# Reading the interface between a minibinder and a TPR protein

The starting design is an 83-residue helical minibinder, modelled against a tetratricopeptide TPR_2 repeat protein from Methanohalobium. Its second and third helices lie along the target's helices and make most of the contacts, while its first helix adds a few more. Nothing here is measured in a lab: structures and outcomes alike are computed.

Target sequence: MSTNQDNKNNDSINNEEQILLYEKLTNLSEYIENEQFEDALELCNGLLDKYPEYTPVMLSKANVLSFLERYDEALITYDKILELEPENSQVLYAKAITLSKLGNYHDSILILNDLISYDPDNSYYWIARGFNYYDLNQFHDALQDFESAQHLDPENEKLNELVNLLEKEAD

Starting binder: MTDEEIDELVRELENAPGNREKVRQAFRYLLHRAYERYAELRESGDPDVEGAKELFELVFRNYEAFIGRVRFGRNLEDLRDRR

Modelled complex:
Amino acid sequence: MSTNQDNKNNDSINNEEQILLYEKLTNLSEYIENEQFEDALELCNGLLDKYPEYTPVMLSKANVLSFLERYDEALITYDKILELEPENSQVLYAKAITLSKLGNYHDSILILNDLISYDPDNSYYWIARGFNYYDLNQFHDALQDFESAQHLDPENEKLNELVNLLEKEAD
Amino acid sequence: MTDEEIDELVRELENAPGNREKVRQAFRYLLHRAYERYAELRESGDPDVEGAKELFELVFRNYEAFIGRVRFGRNLEDLRDRR
Repeated sequence: MSTNQDNKNNDSINNEEQILLYEKLTNLSEYIENEQFEDALELCNGLLDKYPEYTPVMLSKANVLSFLERYDEALITYDKILELEPENSQVLYAKAITLSKLGNYHDSILILNDLISYDPDNSYYWIARGFNYYDLNQFHDALQDFESAQHLDPENEKLNELVNLLEKEAD
Repeated sequence: MTDEEIDELVRELENAPGNREKVRQAFRYLLHRAYERYAELRESGDPDVEGAKELFELVFRNYEAFIGRVRFGRNLEDLRDRR
């Protein structure tokens, strides 16, 4: 059964690369949990040198760049992921939030409009769009979005406090 | 179960005060356990190793989505009137 032995050797080489990859992904999560973001970014870049289109690590890189407040670089990375996975809602959401952080509220709203259209039961999308409207001083639209989120998640105490605060401002 | 269904469940779990930290700890634990399970099954040559690989990748992918949402989602305490 030397043919099986040769296949095991080839599988071992692939398995050795796979176990090393997963070990590095575990280390990456620990860097993120410990807020060692420069170390996390270096590890992401090293992994992407070997696996240039491995979208979970591309997302980790974009998240880490956002933690470092390097939002323009994060947007570039999100766009590269979306070239590979155009309908990835998790990446679209992250891009919308990052655009909002940069003050690009209307572009963020356009993305969130699409996300809400596909998944109107996701309260995070309504909350995010509400904050964009709030930052645009469109307080009635912001309140409507936060109330839609509140309907989806009525036990969210912080959301209930937000709605109460905005009801005062809308008056 | 799809990634969207898992993401929805995670969002539901995190919405009470303190639950985000518990969910973070759960993801950290699950990722390490999934890695250890994969390594164990790989070492033994168990055919379930492909399932363990799929589980690790699922956990990692959803951990990254959770971290992105929790960290980037506007904190409800970040209202303009609190600036």

Each mutant is built on, and compared with, the baseline, meaning the best design so far. Substitutions are always in the binder.

## The two main helices

Would you expect L31P + R71Y to loosen the binder's hold? Yes, the predicted hold is far weaker. In the baseline, L31 on helix 2 rests against target T26, and R71 on helix 3 against target F67. The mutant has no reliable placement on the target. Proline may disrupt helix 2, but neither substitution is tested alone.

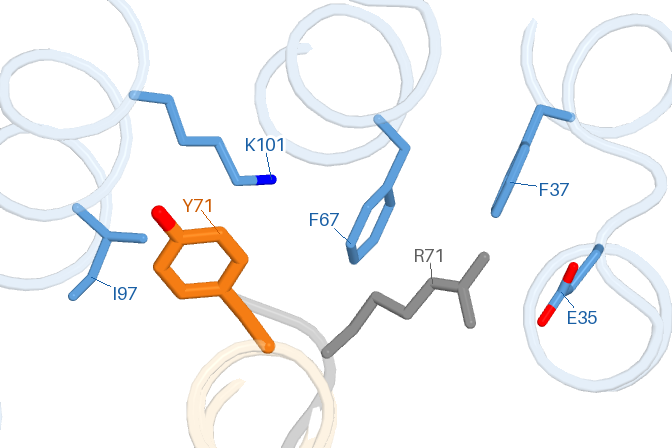
R71Y near target E35, F37 and F67, with the old side chain gray, the new one orange and target residues blue. The close-ups each come from a single predicted structure, whose polar contacts are dashed; the text follows the consensus of the predictions, so the two can differ.

Quick check on A65P: gain, loss or wash? A large predicted loss. A65 sits within helix 3, touching target Q90, and with proline there the model finds no convincing complex. Proline cannot donate the backbone hydrogen bond a helix needs, so it probably distorts this contact-rich stretch.

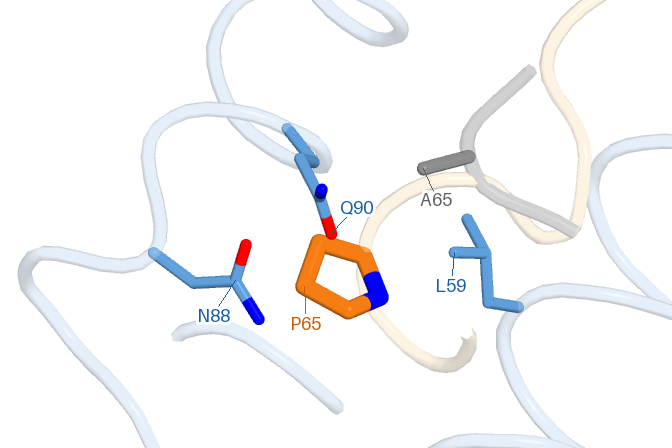
A65P laid onto the earlier design's pose, near target L59, N88 and Q90.

## The middle of helix 3

Does F60Y reduce predicted affinity? No, it raises it. The ring keeps its contacts with target L25 and P56, and the added hydroxyl hydrogen-bonds to target S60. Tyrosine seems to suit a greasy patch with a polar rim. F60Y joins the baseline.

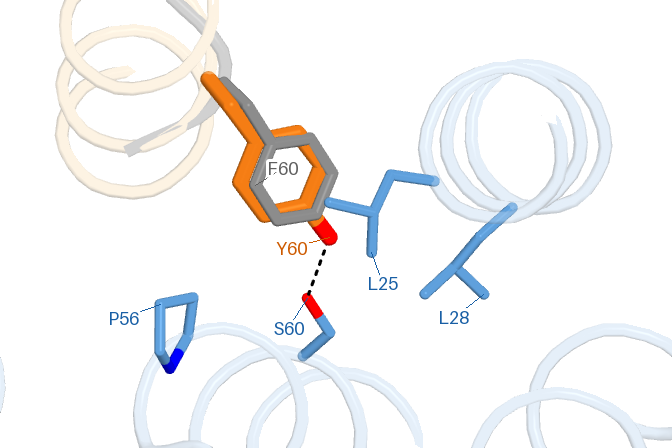
F60Y among target L25, L28, P56 and S60.

Should E64I weaken the modelled grip? No, it tightens it. E64 hydrogen-bonds to target S60 and N63, and isoleucine gives up those bonds to lean on target L59. Further along, binder I67, R71 and F72 gain contacts with target I32, F37 and A94, respectively. Replacing a partly buried charge with a hydrophobic group may let the helix settle in. E64I is carried forward.

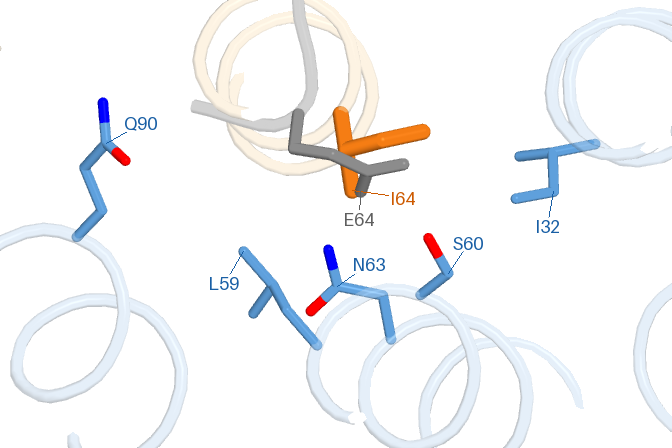
E64I near target L59, S60 and N63.

Is R61K a gain, a loss or a wash? A predicted wash. Both long, positive side chains touch target P56, so the swap changes little locally. Helix 1 loses contacts with target N122 and Y124 at no evident cost. The baseline keeps R61.

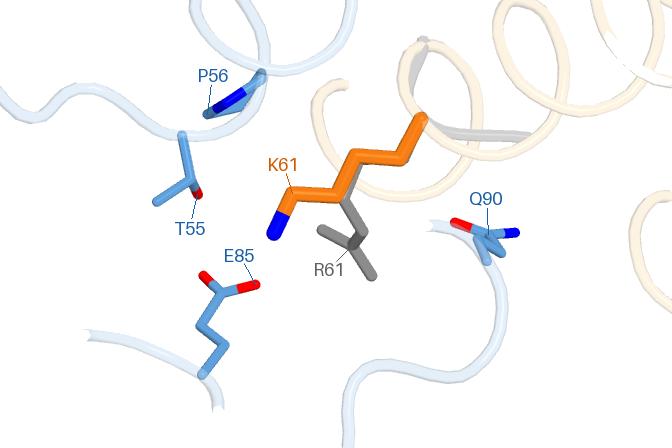
R61K beside target T55 and P56.

## Helix 2 and the end of helix 3

Does R20E + A39V lower computed affinity? No, it stays about the same. On helix 2, R20 only grazes target Y124, and glutamate finds no lasting partner. Valine at 39 turns a faint touch on target I19 into a firmer one, while helix 1 again loses contacts. Neither substitution is kept.

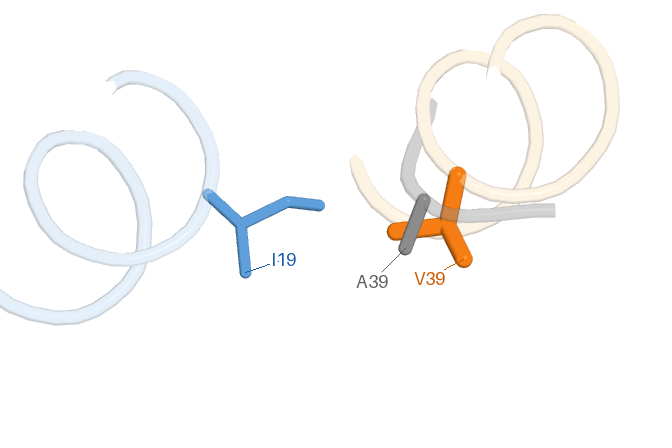
A39V facing target I19.

Would R80V loosen the hold? No, the predicted hold is essentially unchanged. Near the end of helix 3, R80 forms a salt bridge with target E161. Valine instead nestles against target E161, L162 and L165, perhaps a fair trade of charge pairing for hydrophobic contact. R80 stays.

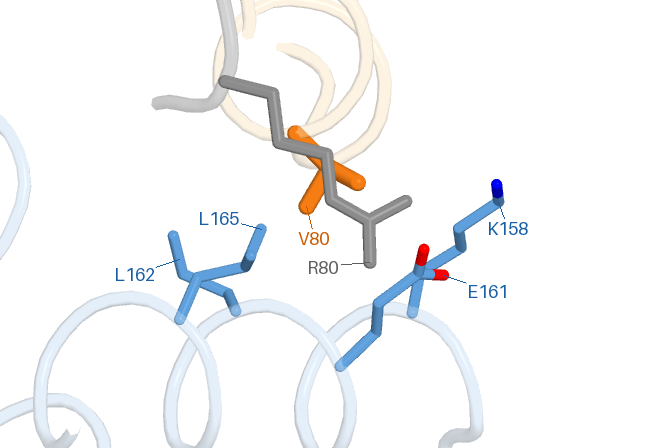
R80V near target E161, L162 and L165, with the old binder laid onto the new pose.

What about Y35R: gain, loss or wash? The model calls it a wash. Y35 on helix 2 spans target I19, Y22 and E23, and arginine retains the last two. The aromatic ring appears dispensable, and the baseline stands.

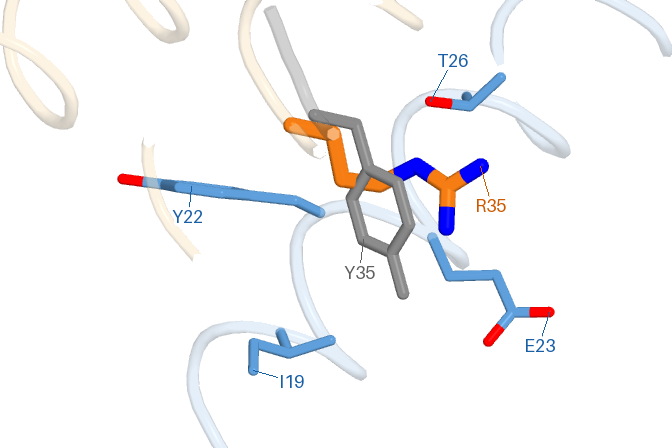
Y35R beside target I19, Y22 and E23.

## Contacts along both helices

Does Y60F + L76K reduce predicted affinity? Yes. Phenylalanine still meets target L25 and P56 but loses the hydrogen bond to target S60. Late in helix 3, L76 touches target E161 and L162, while lysine reaches only L162. Losing the hydroxyl is a plausible cause, given F60Y, though lysine's share is unknown. The pair is dropped.

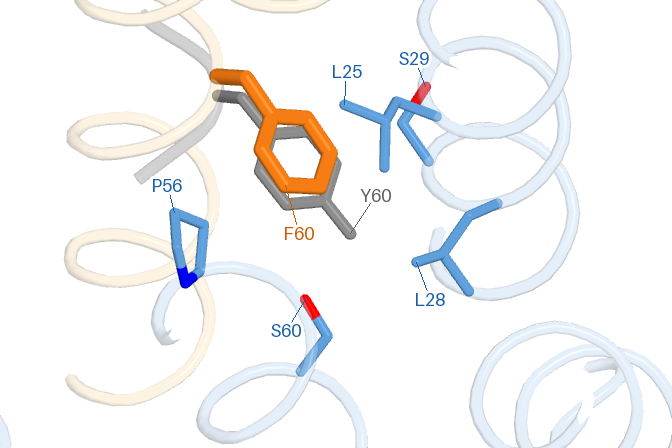
Y60F near target L25, P56 and S60.

Would you expect Y35G to loosen the hold? In the prediction, it holds about as well. Glycine gives up the contacts with target I19, Y22 and E23, while binder A39 picks up target I19. As with arginine, the result suggests that position 35 carries less than its many contacts imply. The baseline keeps tyrosine.

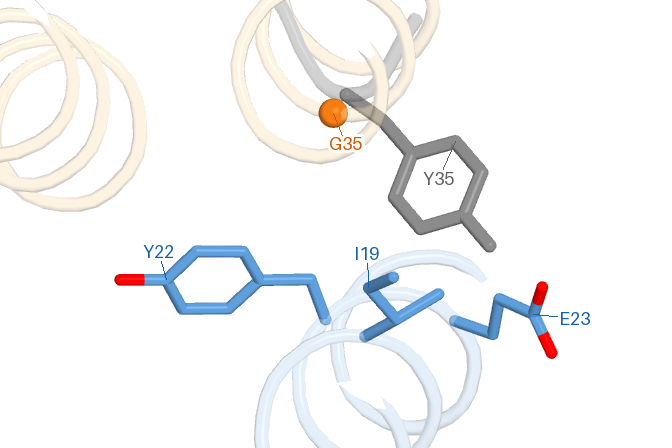
Y35G opposite target I19, Y22 and E23.

And P17K + R42A: gain, loss or wash? A predicted gain. Position 17 on helix 1 has no steady partner before or after. On helix 2, alanine retains R42's contacts with target N15 and I19 and adds a backbone hydrogen bond to that asparagine, while binder A39 also meets target I19. A smaller residue may allow a closer approach, or removing proline may help helix 1. The two effects cannot be separated, and both substitutions enter the baseline.

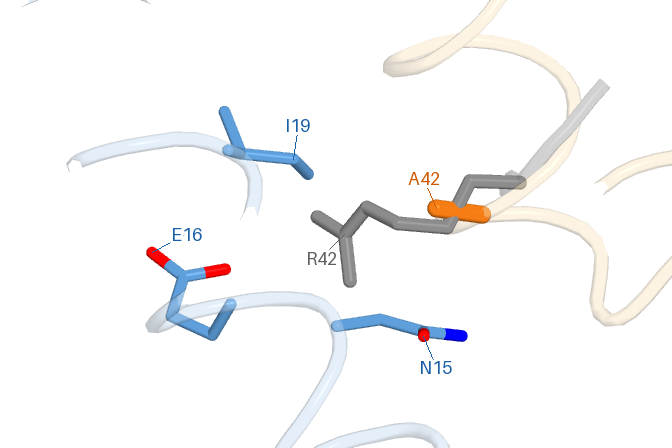
R42A near target N15, E16 and I19.

## Facing the target's second helix and its neighbors

Does G68A cut modelled affinity? No, it leaves it about level. G68 on helix 3 merely brushes target N63 and F67, and alanine's methyl settles against the latter. There seems to be room for it, but other contacts come and go with no net benefit. G68 stays.

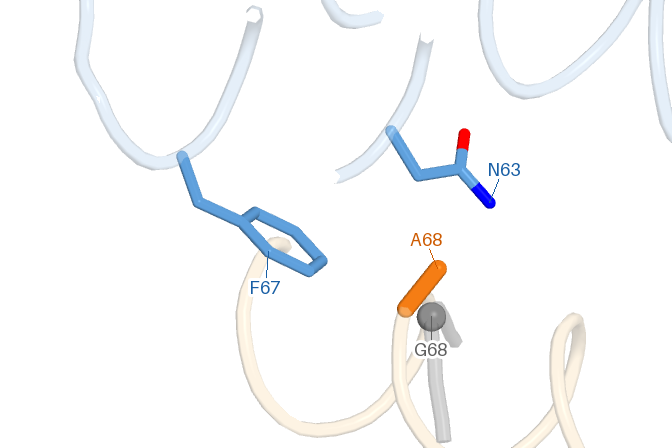
G68A beside target N63 and F67.

Might Y63R loosen the hold? No, the computed hold is much the same. Y63 on helix 3 touches target S29 and hydrogen-bonds to target E33. Arginine hydrogen-bonds to that serine and forms salt bridges with target E30 and E33. It suits this acidic patch, but exposed salt bridges compete with water, which may explain the tie. The baseline is unchanged.

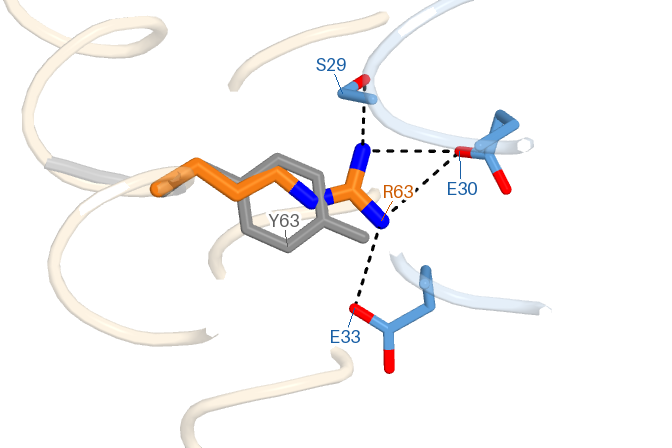
Y63R facing target S29, E30 and E33.

Is L31F a gain, a loss or a wash? A large predicted loss. In this baseline, L31 only skims target T26 and S29, and phenylalanine skims just the serine. Those faint contacts don't explain the drop. Binder I67, R71 and F72 lose their contacts with target I32, F37 and A94, so the bulkier ring may disturb how the helices sit. L31 stays.

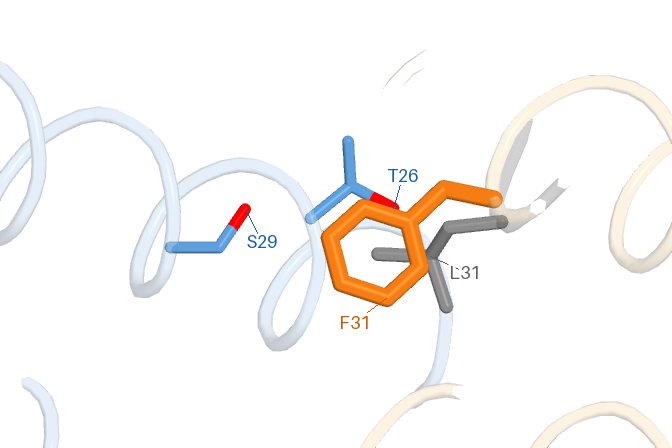
L31F near target T26 and S29.

## Along helix 3

Does L76I reduce predicted affinity? No, it remains about the same. L76 has no steady partner in this baseline, whereas isoleucine reaches target E161, L162 and L165. Extra contact at this edge apparently adds little, and it is not adopted.

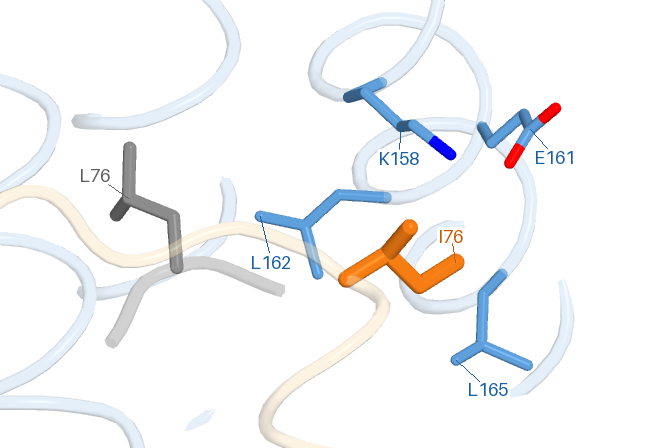
L76I near target E161, L162 and L165, with the old binder laid onto the new pose.

Would F56T + R61F loosen the hold? Yes, the modelled hold weakens. F56 lies against target Y22 and L25, while threonine keeps only Y22. Phenylalanine at 61 expands from target P56 to a patch that includes L59, Q90 and V91, yet binder H32 and Y35 lose contacts. Shrinking a hydrophobic anchor may be the cost, but neither substitution is isolated. Both are left out.

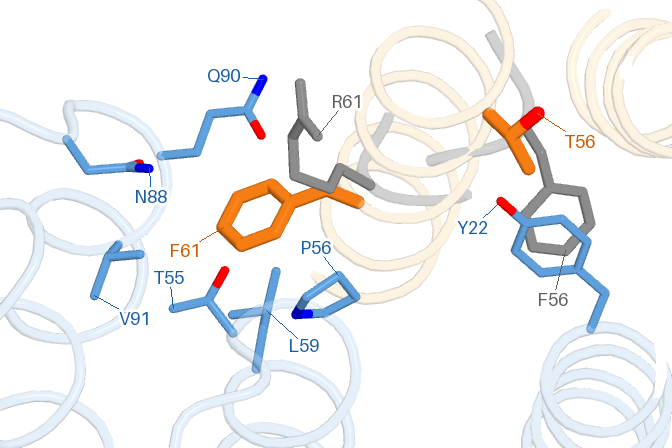
F56T + R61F near target Y22, P56, L59 and Q90.

How about Y63R + L76E: gain, loss or wash? A predicted wash. R63 again replaces tyrosine's hydrogen bond with salt bridges to target E30 and E33. Glutamate at 76 touches target E161, L162 and L165, where leucine has no steady contact. Since Y63R alone also ties, L76E seems tolerated despite the nearby acid. The baseline stands.

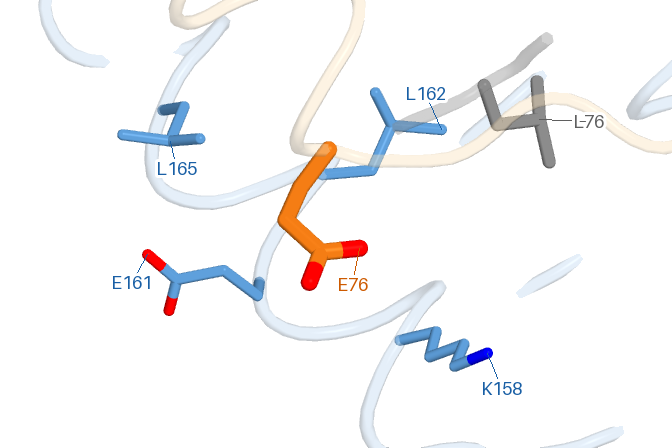
L76E near target K158, E161 and L162, with the old binder laid onto the new pose.

## The whole interface

The best design carries P17K + R42A + F60Y + E64I and is predicted to bind far better than the start, with a confidently modelled interface.

Its sequence: MTDEEIDELVRELENAKGNREKVRQAFRYLLHRAYERYAELAESGDPDVEGAKELFELVYRNYIAFIGRVRFGRNLEDLRDRR

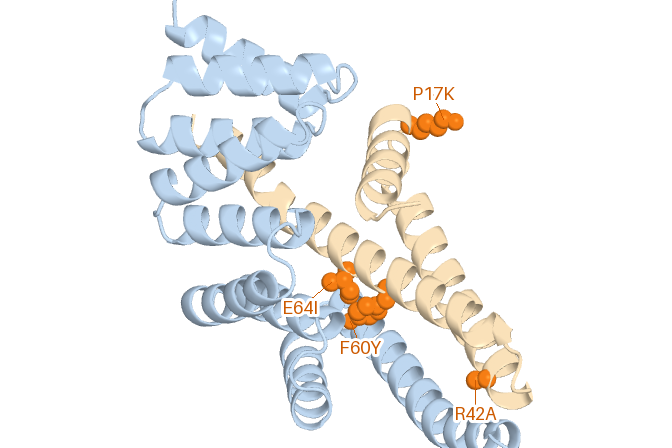
The final complex, with the target pale blue, the binder pale orange and side chains that differ from the start as orange spheres.

For this target, the predictions favor an intact helix 3 with a largely hydrophobic face. The clearest preferences are tyrosine at binder position 60, covering target L25 and P56 while bonding to S60, and isoleucine at 64, against target L59. Binder F56 on target Y22 and L25, and F72 near target F67 and I97, complete that face, though neither is tested alone. Alanine at 42 is favored in company with lysine at 17.

Binder R24 and R28 pair with the target's acidic E33 and E30, but adding arginine at 63 brings no predicted gain. Positions 35 and 80 tolerate quite different side chains, and 76 accepts isoleucine or glutamate. The predictions argue for keeping leucine at 31, and against phenylalanine there, proline at 65, and the pairs L31P + R71Y, Y60F + L76K and F56T + R61F.